Ranking nanobody variants against a DNA ligase BRCT domain

The target is the BRCT domain of DNA ligase from Vesicomyosocius okutanii subsp. Calyptogena okutanii.

Target sequence: DKRIVFTGKMNCPRNEMKKHAKLVGIKVSTTISTKIDYLVIGSRVGQKKIQNAEKLGVVVMTEADYLSKITM

Starting nanobody (VHH), numbered sequentially along the chain: EVQLVESGGGLVQPGGSLTLSCAASGSIFGIGNMAWYRQAPGKKRELVAGIGSDGTTVYMDSVKGRFTISRDNAKNSVYLQMNSLRAEDTAVYYCAALYSSSTPFLFQYWGQGTLVTVSS

In silico complex, binder last:
Amino acid sequence: DKRIVFTGKMNCPRNEMKKHAKLVGIKVSTTISTKIDYLVIGSRVGQKKIQNAEKLGVVVMTEADYLSKITM
Amino acid sequence: EVQLVESGGGLVQPGGSLTLSCAASGSIFGIGNMAWYRQAPGKKRELVAGIGSDGTTVYMDSVKGRFTISRDNAKNSVYLQMNSLRAEDTAVYYCAALYSSSTPFLFQYWGQGTLVTVSS
């Protein structure tokens, strides 16, 4: 099972991005840990938070990157 | 291994109703969540509604209250009842299915699409 966290200020409705993740079998979490696979960042996310996620092996992507992956 | 076939599209007047159907065949025992997407001319394909094997439903805000997704697990079919149709609902509608092995951001199986045109 893959796990995703959404953090920071988003331009698009976060709830709709979470709905899509759930439908494709990705579990939505609120906590960054070694158990999450993906971190989707909006704006106003501190560089320390990003660096810590990367150290834990989390794949970090922007809101725009995420939206690109879920549209065709 | 899995094939999805949509039906029920057509031409309808604004305010009208249509029911779309999607039947899954092939290796159906691995099918989990199913969904309807749509693609309007010049636009990217977007999620409309989804339904889990347990019957849990999700609707995008643009269709909530007007569209109803349902499924018949015995037939591995999903349906989209579309009421109060508007011109902006004009699109090719695609059925999608999640199979147990994953592509993590998109559904794995897709139908060929059925055209819905809402026009006076």
């Amino acid at each position: 099972d893959k796990r995703i966290v959404f953090t920071g200020k988003m331009n698009c409705p976060r709830n709709e991005m979470k709905k899509h993740a759930k439908l494709v079998g990705i579990k939505v979490s609120t906590t960054i840990s070694t158990k999450i696979d993906y971190l989707v960042i909006g704006s106003r996310v501190g560089q320390k938070k990003i660096q810590n996620a990367e150290k834990l092996g989390v794949v970090v992507m922007t809101e725009a990157d995420y939206l690109s992956k879920i549209t065709m | 291994e899995v094939q999805l076939v949509e039906s029920g599209g057509g031409l309808v007047q604004p305010g009208g109703s249509l029911t779309l159907s999607c039947a899954a065949s092939g290796s159906i025992f691995g099918i989990g969540n199913m969904a309807w997407y749509r693609q309007a001319p010049g636009k990217k394909r977007e999620l409309v509604a989804g339904i889990g094997s347990d019957g849990t439903t999700v609707y995008m805000d643009s269709v909530k209250g007007r569209f109803t997704i349902s499924r018949d697990n015995a037939k591995n079919s999903v349906y989209l009842q579309m009421n109060s149709l508007r011109a902006e609902d004009t699109a090719v509608y695609y059925c999608a299915a999640l199979y147990s092995s994953s592509t993590p951001f998109l559904f794995q199986y897709w139908g060929q699409g059925t055209l819905v045109t809402v026009s006076s």

Every structure and binding outcome here comes from computational prediction, and none has been measured.

Trial 1. Q: Is the interaction with the target likely to be reinforced by the nanobody mutation L106W? A: No, it is predicted to be undermined. L106, in the CDR3 loop, rests against target I70. With tryptophan there, the model finds no reliable binding position. The broad indole ring may be too bulky for a spot that accommodates leucine, and the starting design stays in place.

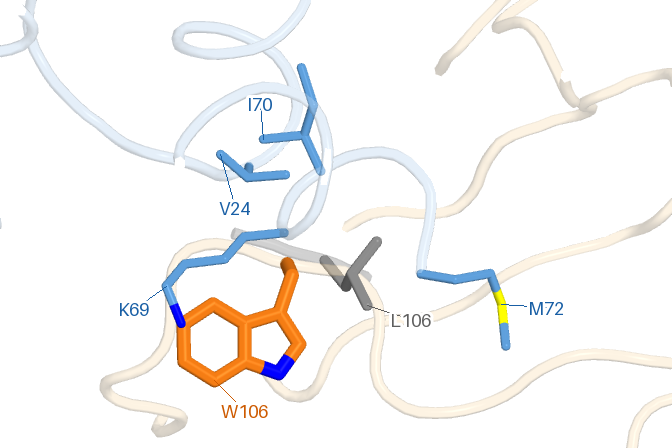
L106W near target V24, K69, I70 and M72, with the old side chain in gray, the new one in orange and target residues in blue. The close-ups each come from a single predicted structure, whose polar contacts are dashed; the description keeps to bonds found in a majority of the models.

Trial 2. Q: Could P104I+F107G boost binding to the target? A: No, it is predicted to reduce binding sharply. In CDR3, P104 only grazes target I26 and Y38, while F107 lies against target L23 and V24. The variant cannot be placed with confidence. Glycine removes the ring covering those two hydrophobic residues, a plausible cost, though this pair alone cannot separate the two mutations.

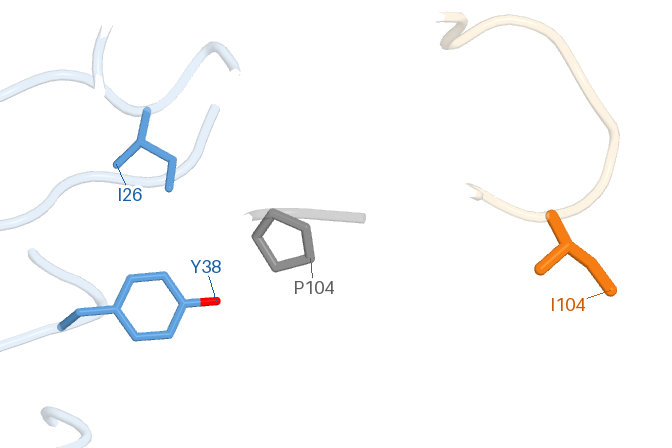
P104I overlaid on the earlier design's pose, beside target I26 and Y38.

Trial 3. Q: Is the G50I variant better, worse or the same as the best design so far? A: Far worse, by prediction. G50, in CDR2, makes only glancing contact with target L23, and the isoleucine version has no dependable pose. Glycine has just a hydrogen for a side chain, so what looks like room to fill may be too tight for a branched group.

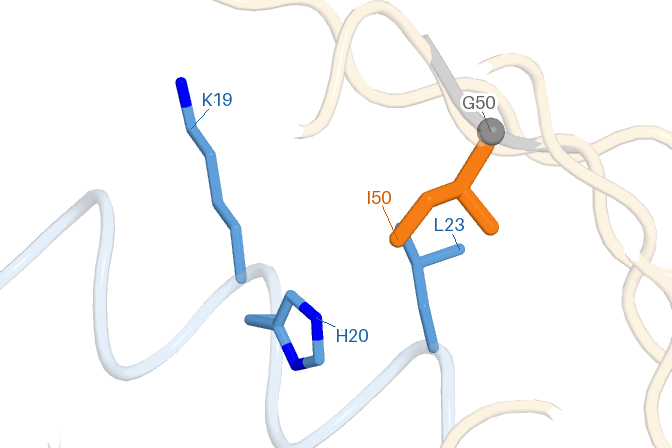
G50I superimposed on the earlier pose, with target K19, H20 and L23.

Trial 4. Q: Is G50I+F107W likely to reinforce the interaction? A: No, the pair is expected to undermine it severely. The nanobody's G50 skims target L23 and its F107 covers L23 and V24, but enlarging both leaves no convincing complex. Since G50I already does great harm alone, this says little about tryptophan at 107, except that it offers no rescue.

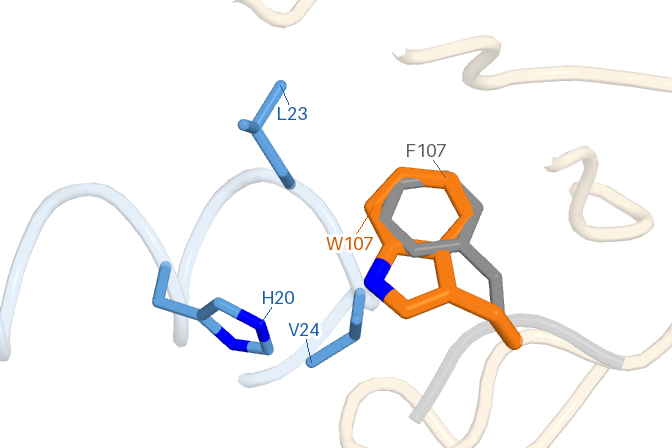
F107W laid over the earlier pose, next to target H20, L23 and V24.

Trial 5. Q: Could P104I on its own boost binding? A: No, it is expected to reduce binding. The proline has only marginal contact with target I26 and Y38, yet replacing it with isoleucine leaves the pose uncertain. Those contacts do not explain the loss. The drop is smaller than in trial 2, which suggests that F107G adds damage of its own there.

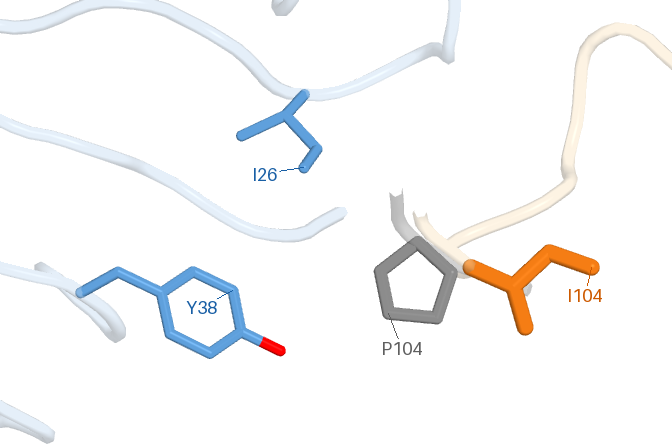
P104I alongside target I26 and Y38.

Trial 6. Q: Is G52F+V58Y better, worse or the same as the best design so far? A: Better, the prediction says. In CDR2, G52 has no consistent contact, whereas F52 reaches target K22 and L23. V58 touches target K19 and L23, and Y58 keeps only K19. The new ring at 52 plausibly buries more nonpolar surface on this target helix, but either mutation could supply the gain. Both are carried forward.

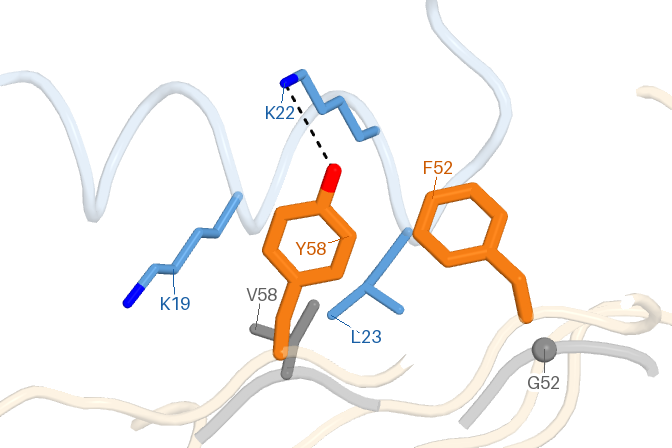
G52F+V58Y with target K19, K22 and L23.

Trial 7. Q: Is the interaction likely to be reinforced by Y59D+P104E? A: Yes, it is predicted to be reinforced. In CDR2, the backbone of Y59 hydrogen bonds to target K19, while D59 holds no lasting contact. In CDR3, P104 brushes target Y38, and E104 instead brushes V24 and I26. The contacts offer no clear explanation, although added negative charge might suit a surface bearing several lysines. Both mutations join the best design so far.

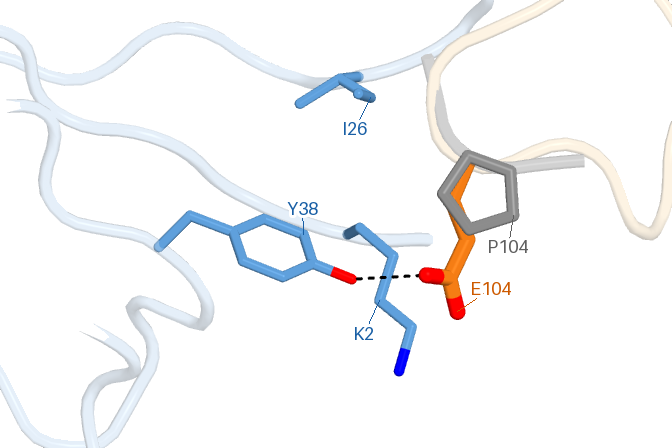
P104E with target K2, I26 and Y38.

Trial 8. Q: Could F105L+L106F strengthen the nanobody's hold? A: No, the modelled hold is far weaker. F105 in CDR3 nestles among target I26, Y38, M61, Y66, K69 and I70, and leucine loses K69 and I70. Its neighbor L106 sits against target I70 and M72, whereas F106 merely skims V24, K69 and M72. Framework R45 gains a backbone-to-backbone hydrogen bond with target T71, apparently too little to offset the looser packing.

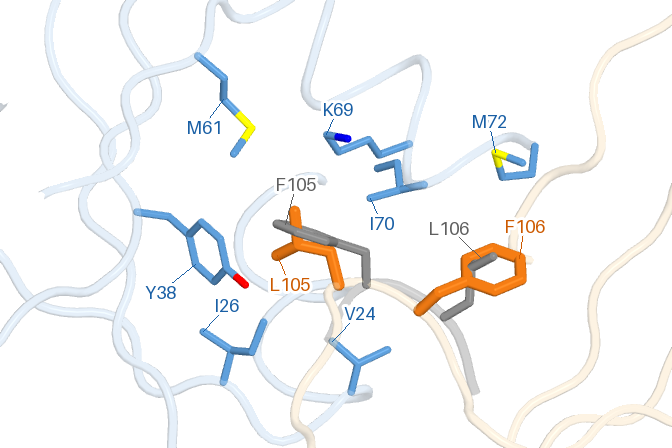
F105L+L106F among target V24, I26, Y38, M61, K69, I70 and M72.

Trial 9. Q: How does F107V compare with the best design so far: better, worse or the same? A: It is predicted to be far worse. F107 spans target L23 and V24, and with valine the model cannot settle on a complex. Valine is hydrophobic too, so this single mutation suggests that the position also needs the reach or flat shape of the ring.

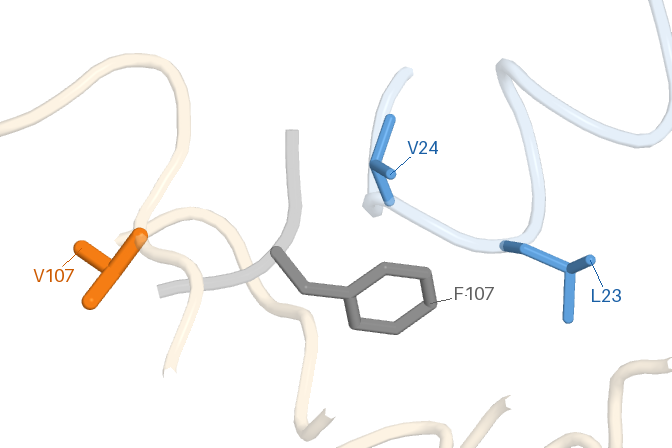
F107V overlaid on the earlier pose, with target L23 and V24.

Trial 10. Q: Is F52N+F105L likely to reinforce the interaction? A: No, the pair is predicted to undermine it. Polar N52 only grazes target K22 and L23, where F52 sits snugly. L105 keeps target I26, Y66 and K69 but gives up Y38, M61 and I70. Elsewhere, the nanobody's D59 and D61 gain backbone hydrogen bonds to target K19 and E16 respectively, and its M60 meets K19. The thinner packing at the mutated sites seems to outweigh these additions.

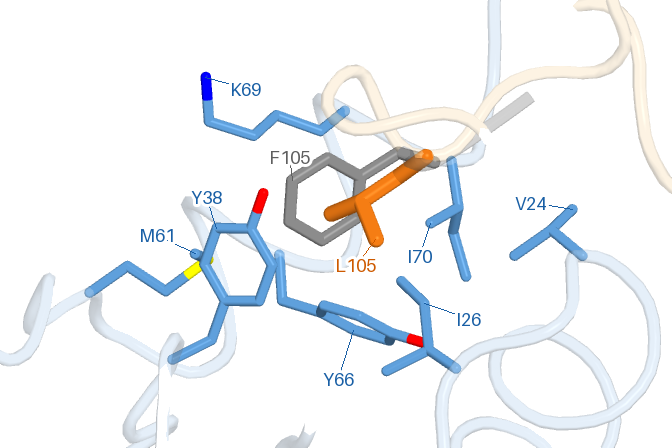
F105L among target V24, I26, Y38, M61, Y66, K69 and I70.

Trial 11. Q: Could N33H+F107I boost binding? A: No, computed binding falls steeply. N33, in CDR1, hydrogen bonds to the backbone of target K22 and L23 and leans on L23, while F107 covers target L23 and V24. The variant yields no trustworthy pose. Histidine may miss the geometry of the asparagine amide, and isoleucine lacks the ring, so either could be responsible.

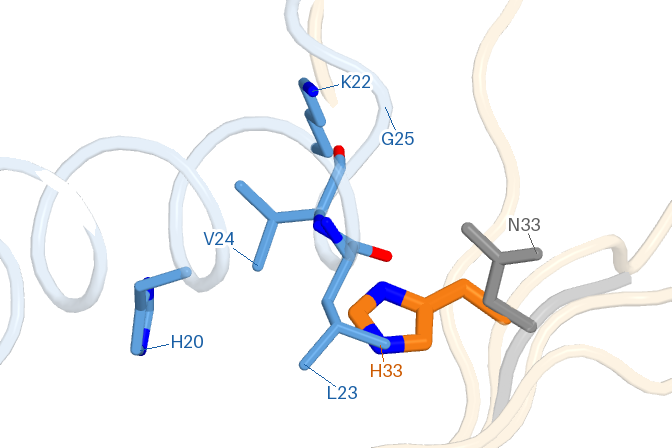
N33H superimposed on the earlier pose, near target H20, K22, L23, V24 and G25.

Trial 12. Q: Is F105Y+F107R better, worse or the same as the best design so far? A: Far worse, as modelled. F105 occupies the largely hydrophobic patch around target I26, Y38, Y66 and I70, and F107 lies on target L23 and V24. No reliable complex emerges after the change. Burying a hydroxyl or a charge is costly without a polar partner, which may be the trouble at either site.

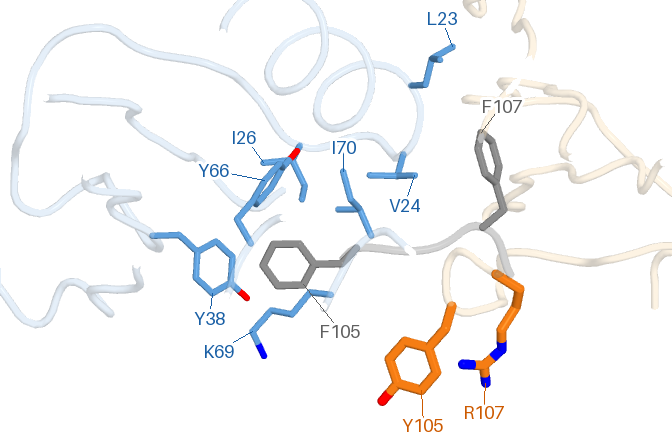
F105Y+F107R laid over the earlier pose, with target L23, V24, I26, Y38, Y66, K69 and I70.

Trial 13. Q: Is the interaction likely to be reinforced by N33Y? A: No, it is expected to be badly undermined. N33 hydrogen bonds to the target backbone at K22 and L23, and tyrosine alone is enough to leave the pose unresolved. Backbone groups have little freedom to move toward a new partner, so a short amide probably fits where a long aromatic side chain cannot.

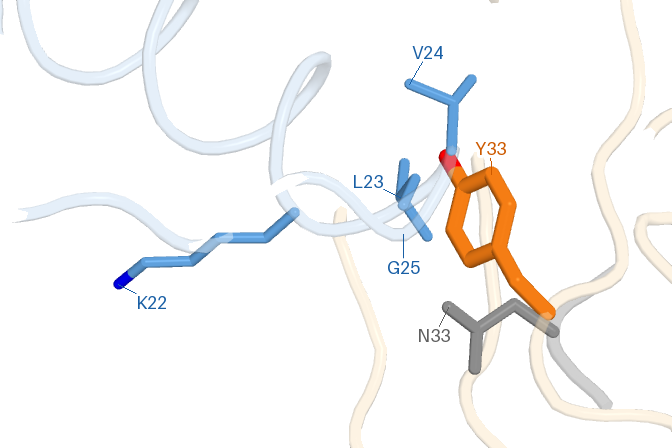
N33Y overlaid on the earlier pose, beside target K22, L23, V24 and G25.

Trial 14. Q: Could F52L boost binding to the target? A: Yes, it is predicted to boost binding greatly. F52 contacts target K22 and L23, while L52 touches only L23. Meanwhile, the nanobody gains backbone hydrogen bonds from D59 to target K19 and from D61 to target E16, and its M60 settles against K19. The same additions appear in trial 10, so a side chain smaller than phenylalanine may let this stretch sit closer, with leucine also preserving hydrophobic contact. F52L is carried forward.

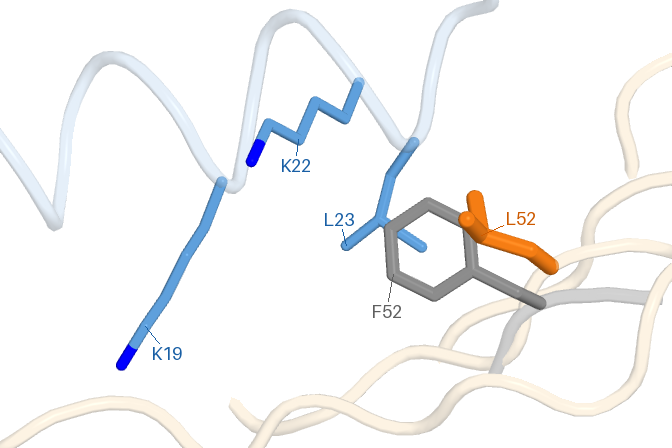
F52L with target K19, K22 and L23.

Trial 15. Q: Is F105I+L106R better, worse or the same as the best design so far? A: Far worse, according to the prediction. I105 retains target I26, Y38, Y66 and K69 but loses I70, while R106 still reaches I70 and M72 as leucine does. Farther off, nanobody Y37 loses its hydrogen bond to target H20, K44 parts from target T71, and Y58 from target K22. A poorer CDR3 fit may shift the whole nanobody.

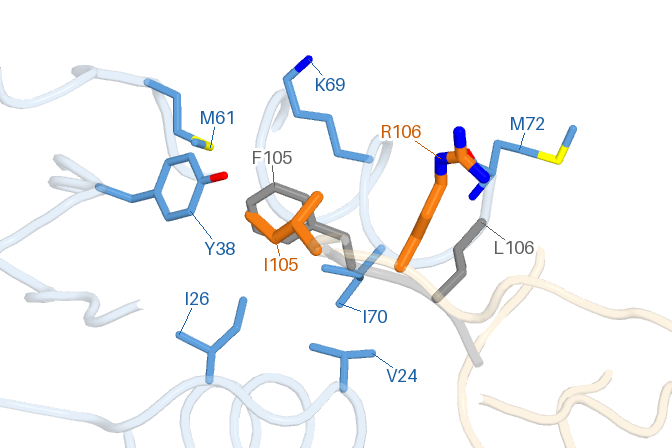
F105I+L106R among target V24, I26, Y38, M61, K69, I70 and M72.

Trial 16. Q: With L52 now in the nanobody, is F107V likely to reinforce the interaction? A: No, the modelled interaction is heavily undermined. V107 makes no stable contact, abandoning target L23 and V24. In CDR3, S100 gains a backbone-to-backbone hydrogen bond with target V24 and contact with I26, and S101 a backbone hydrogen bond to target K2. But nanobody Y37, K44 and M60 lose target H20, T71 and K19 respectively, suggesting a less favorable seating.

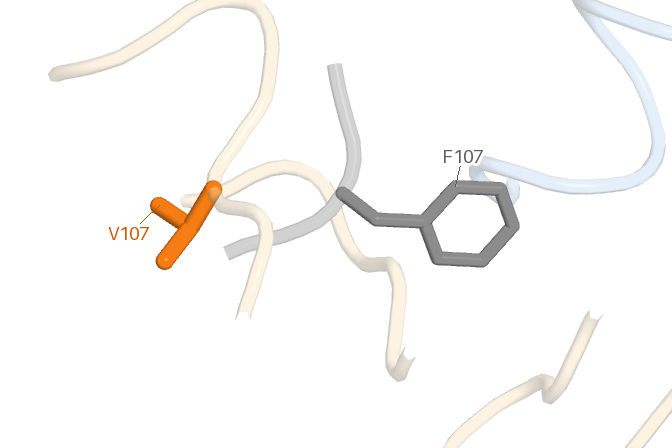
F107V with the previous nanobody laid onto the new pose, and no target residue near enough to draw.

Trial 17. Q: Could G50V+L98F strengthen binding? A: No, it is predicted to reduce binding by a wide margin. G50 lightly touches target L23, and L98 in CDR3 rests on target V24. With both enlarged, the model gives no credible placement. Crowding at 50 would agree with trial 3, and the effect of L98F itself remains unknown.

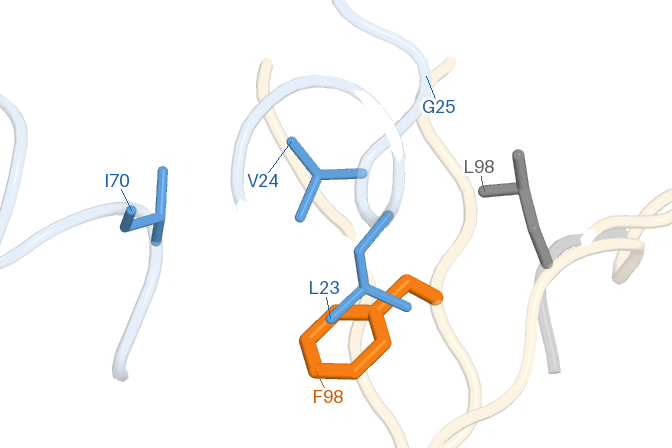
L98F near target L23, V24, G25 and I70.

Trial 18. Q: Is G50R+F107L better, worse or the same as the best design so far? A: It is expected to be far worse. G50 just reaches target L23, F107 covers target L23 and V24, and the variant has no well-defined pose. Arginine puts bulk and charge into a seemingly tight spot, while leucine removes the aromatic ring. Their separate costs cannot be told apart.

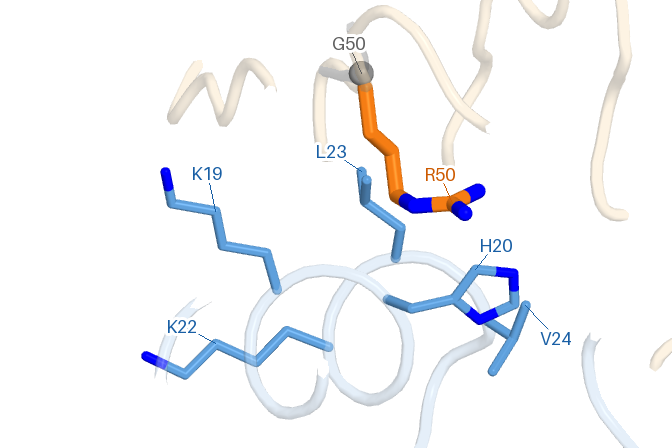
G50R superimposed on the earlier pose, with target K19, H20, K22, L23 and V24.

The best design overall comes from trial 14 and carries G52L+V58Y+Y59D+P104E relative to the start. It is predicted to bind far better than the starting nanobody, and its interface is modelled with confidence.

Final sequence: EVQLVESGGGLVQPGGSLTLSCAASGSIFGIGNMAWYRQAPGKKRELVAGILSDGTTYDMDSVKGRFTISRDNAKNSVYLQMNSLRAEDTAVYYCAALYSSSTEFLFQYWGQGTLVTVSS

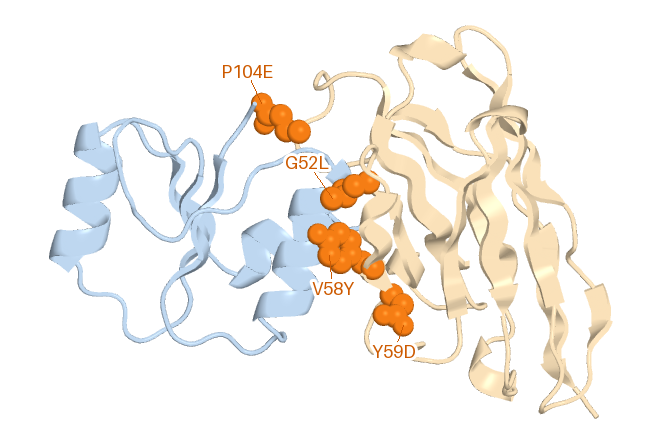
The whole final complex, with the target in pale blue, the nanobody in pale orange and the side chains that differ from the start as orange spheres.

The predictions favor a binder that covers two hydrophobic areas of this target. At target L23 and V24, they favor phenylalanine at binder position 107, supported by L47, L98 and a medium-sized hydrophobic residue at 52, where leucine far outperforms phenylalanine. At the patch formed by target I26, Y38, Y66, K69 and I70, they favor binder F105, with L106 beside it on target I70 and M72. Every variant replacing F105 fares worse, though each also carries a second mutation.

Around this core, the favored design makes well-placed hydrogen bonds: the short amide of N33 to the target backbone at K22 and L23, Y37 to target H20, E104 to target Y38, and the backbones of D59 and D61 to target K19 and E16. Binder Y58 lies across target K19, K22 and L23. Y58, D59 and E104 each arrive as part of a pair, so their individual value is uncertain.

The predictions argue against adding bulk at binder G50, placing a large ring at 33 or 106, using isoleucine at 104, or trading the phenylalanines at 105 and 107 for smaller or more polar side chains. On this target, they favor hydrophobic groups only where size and shape also fit.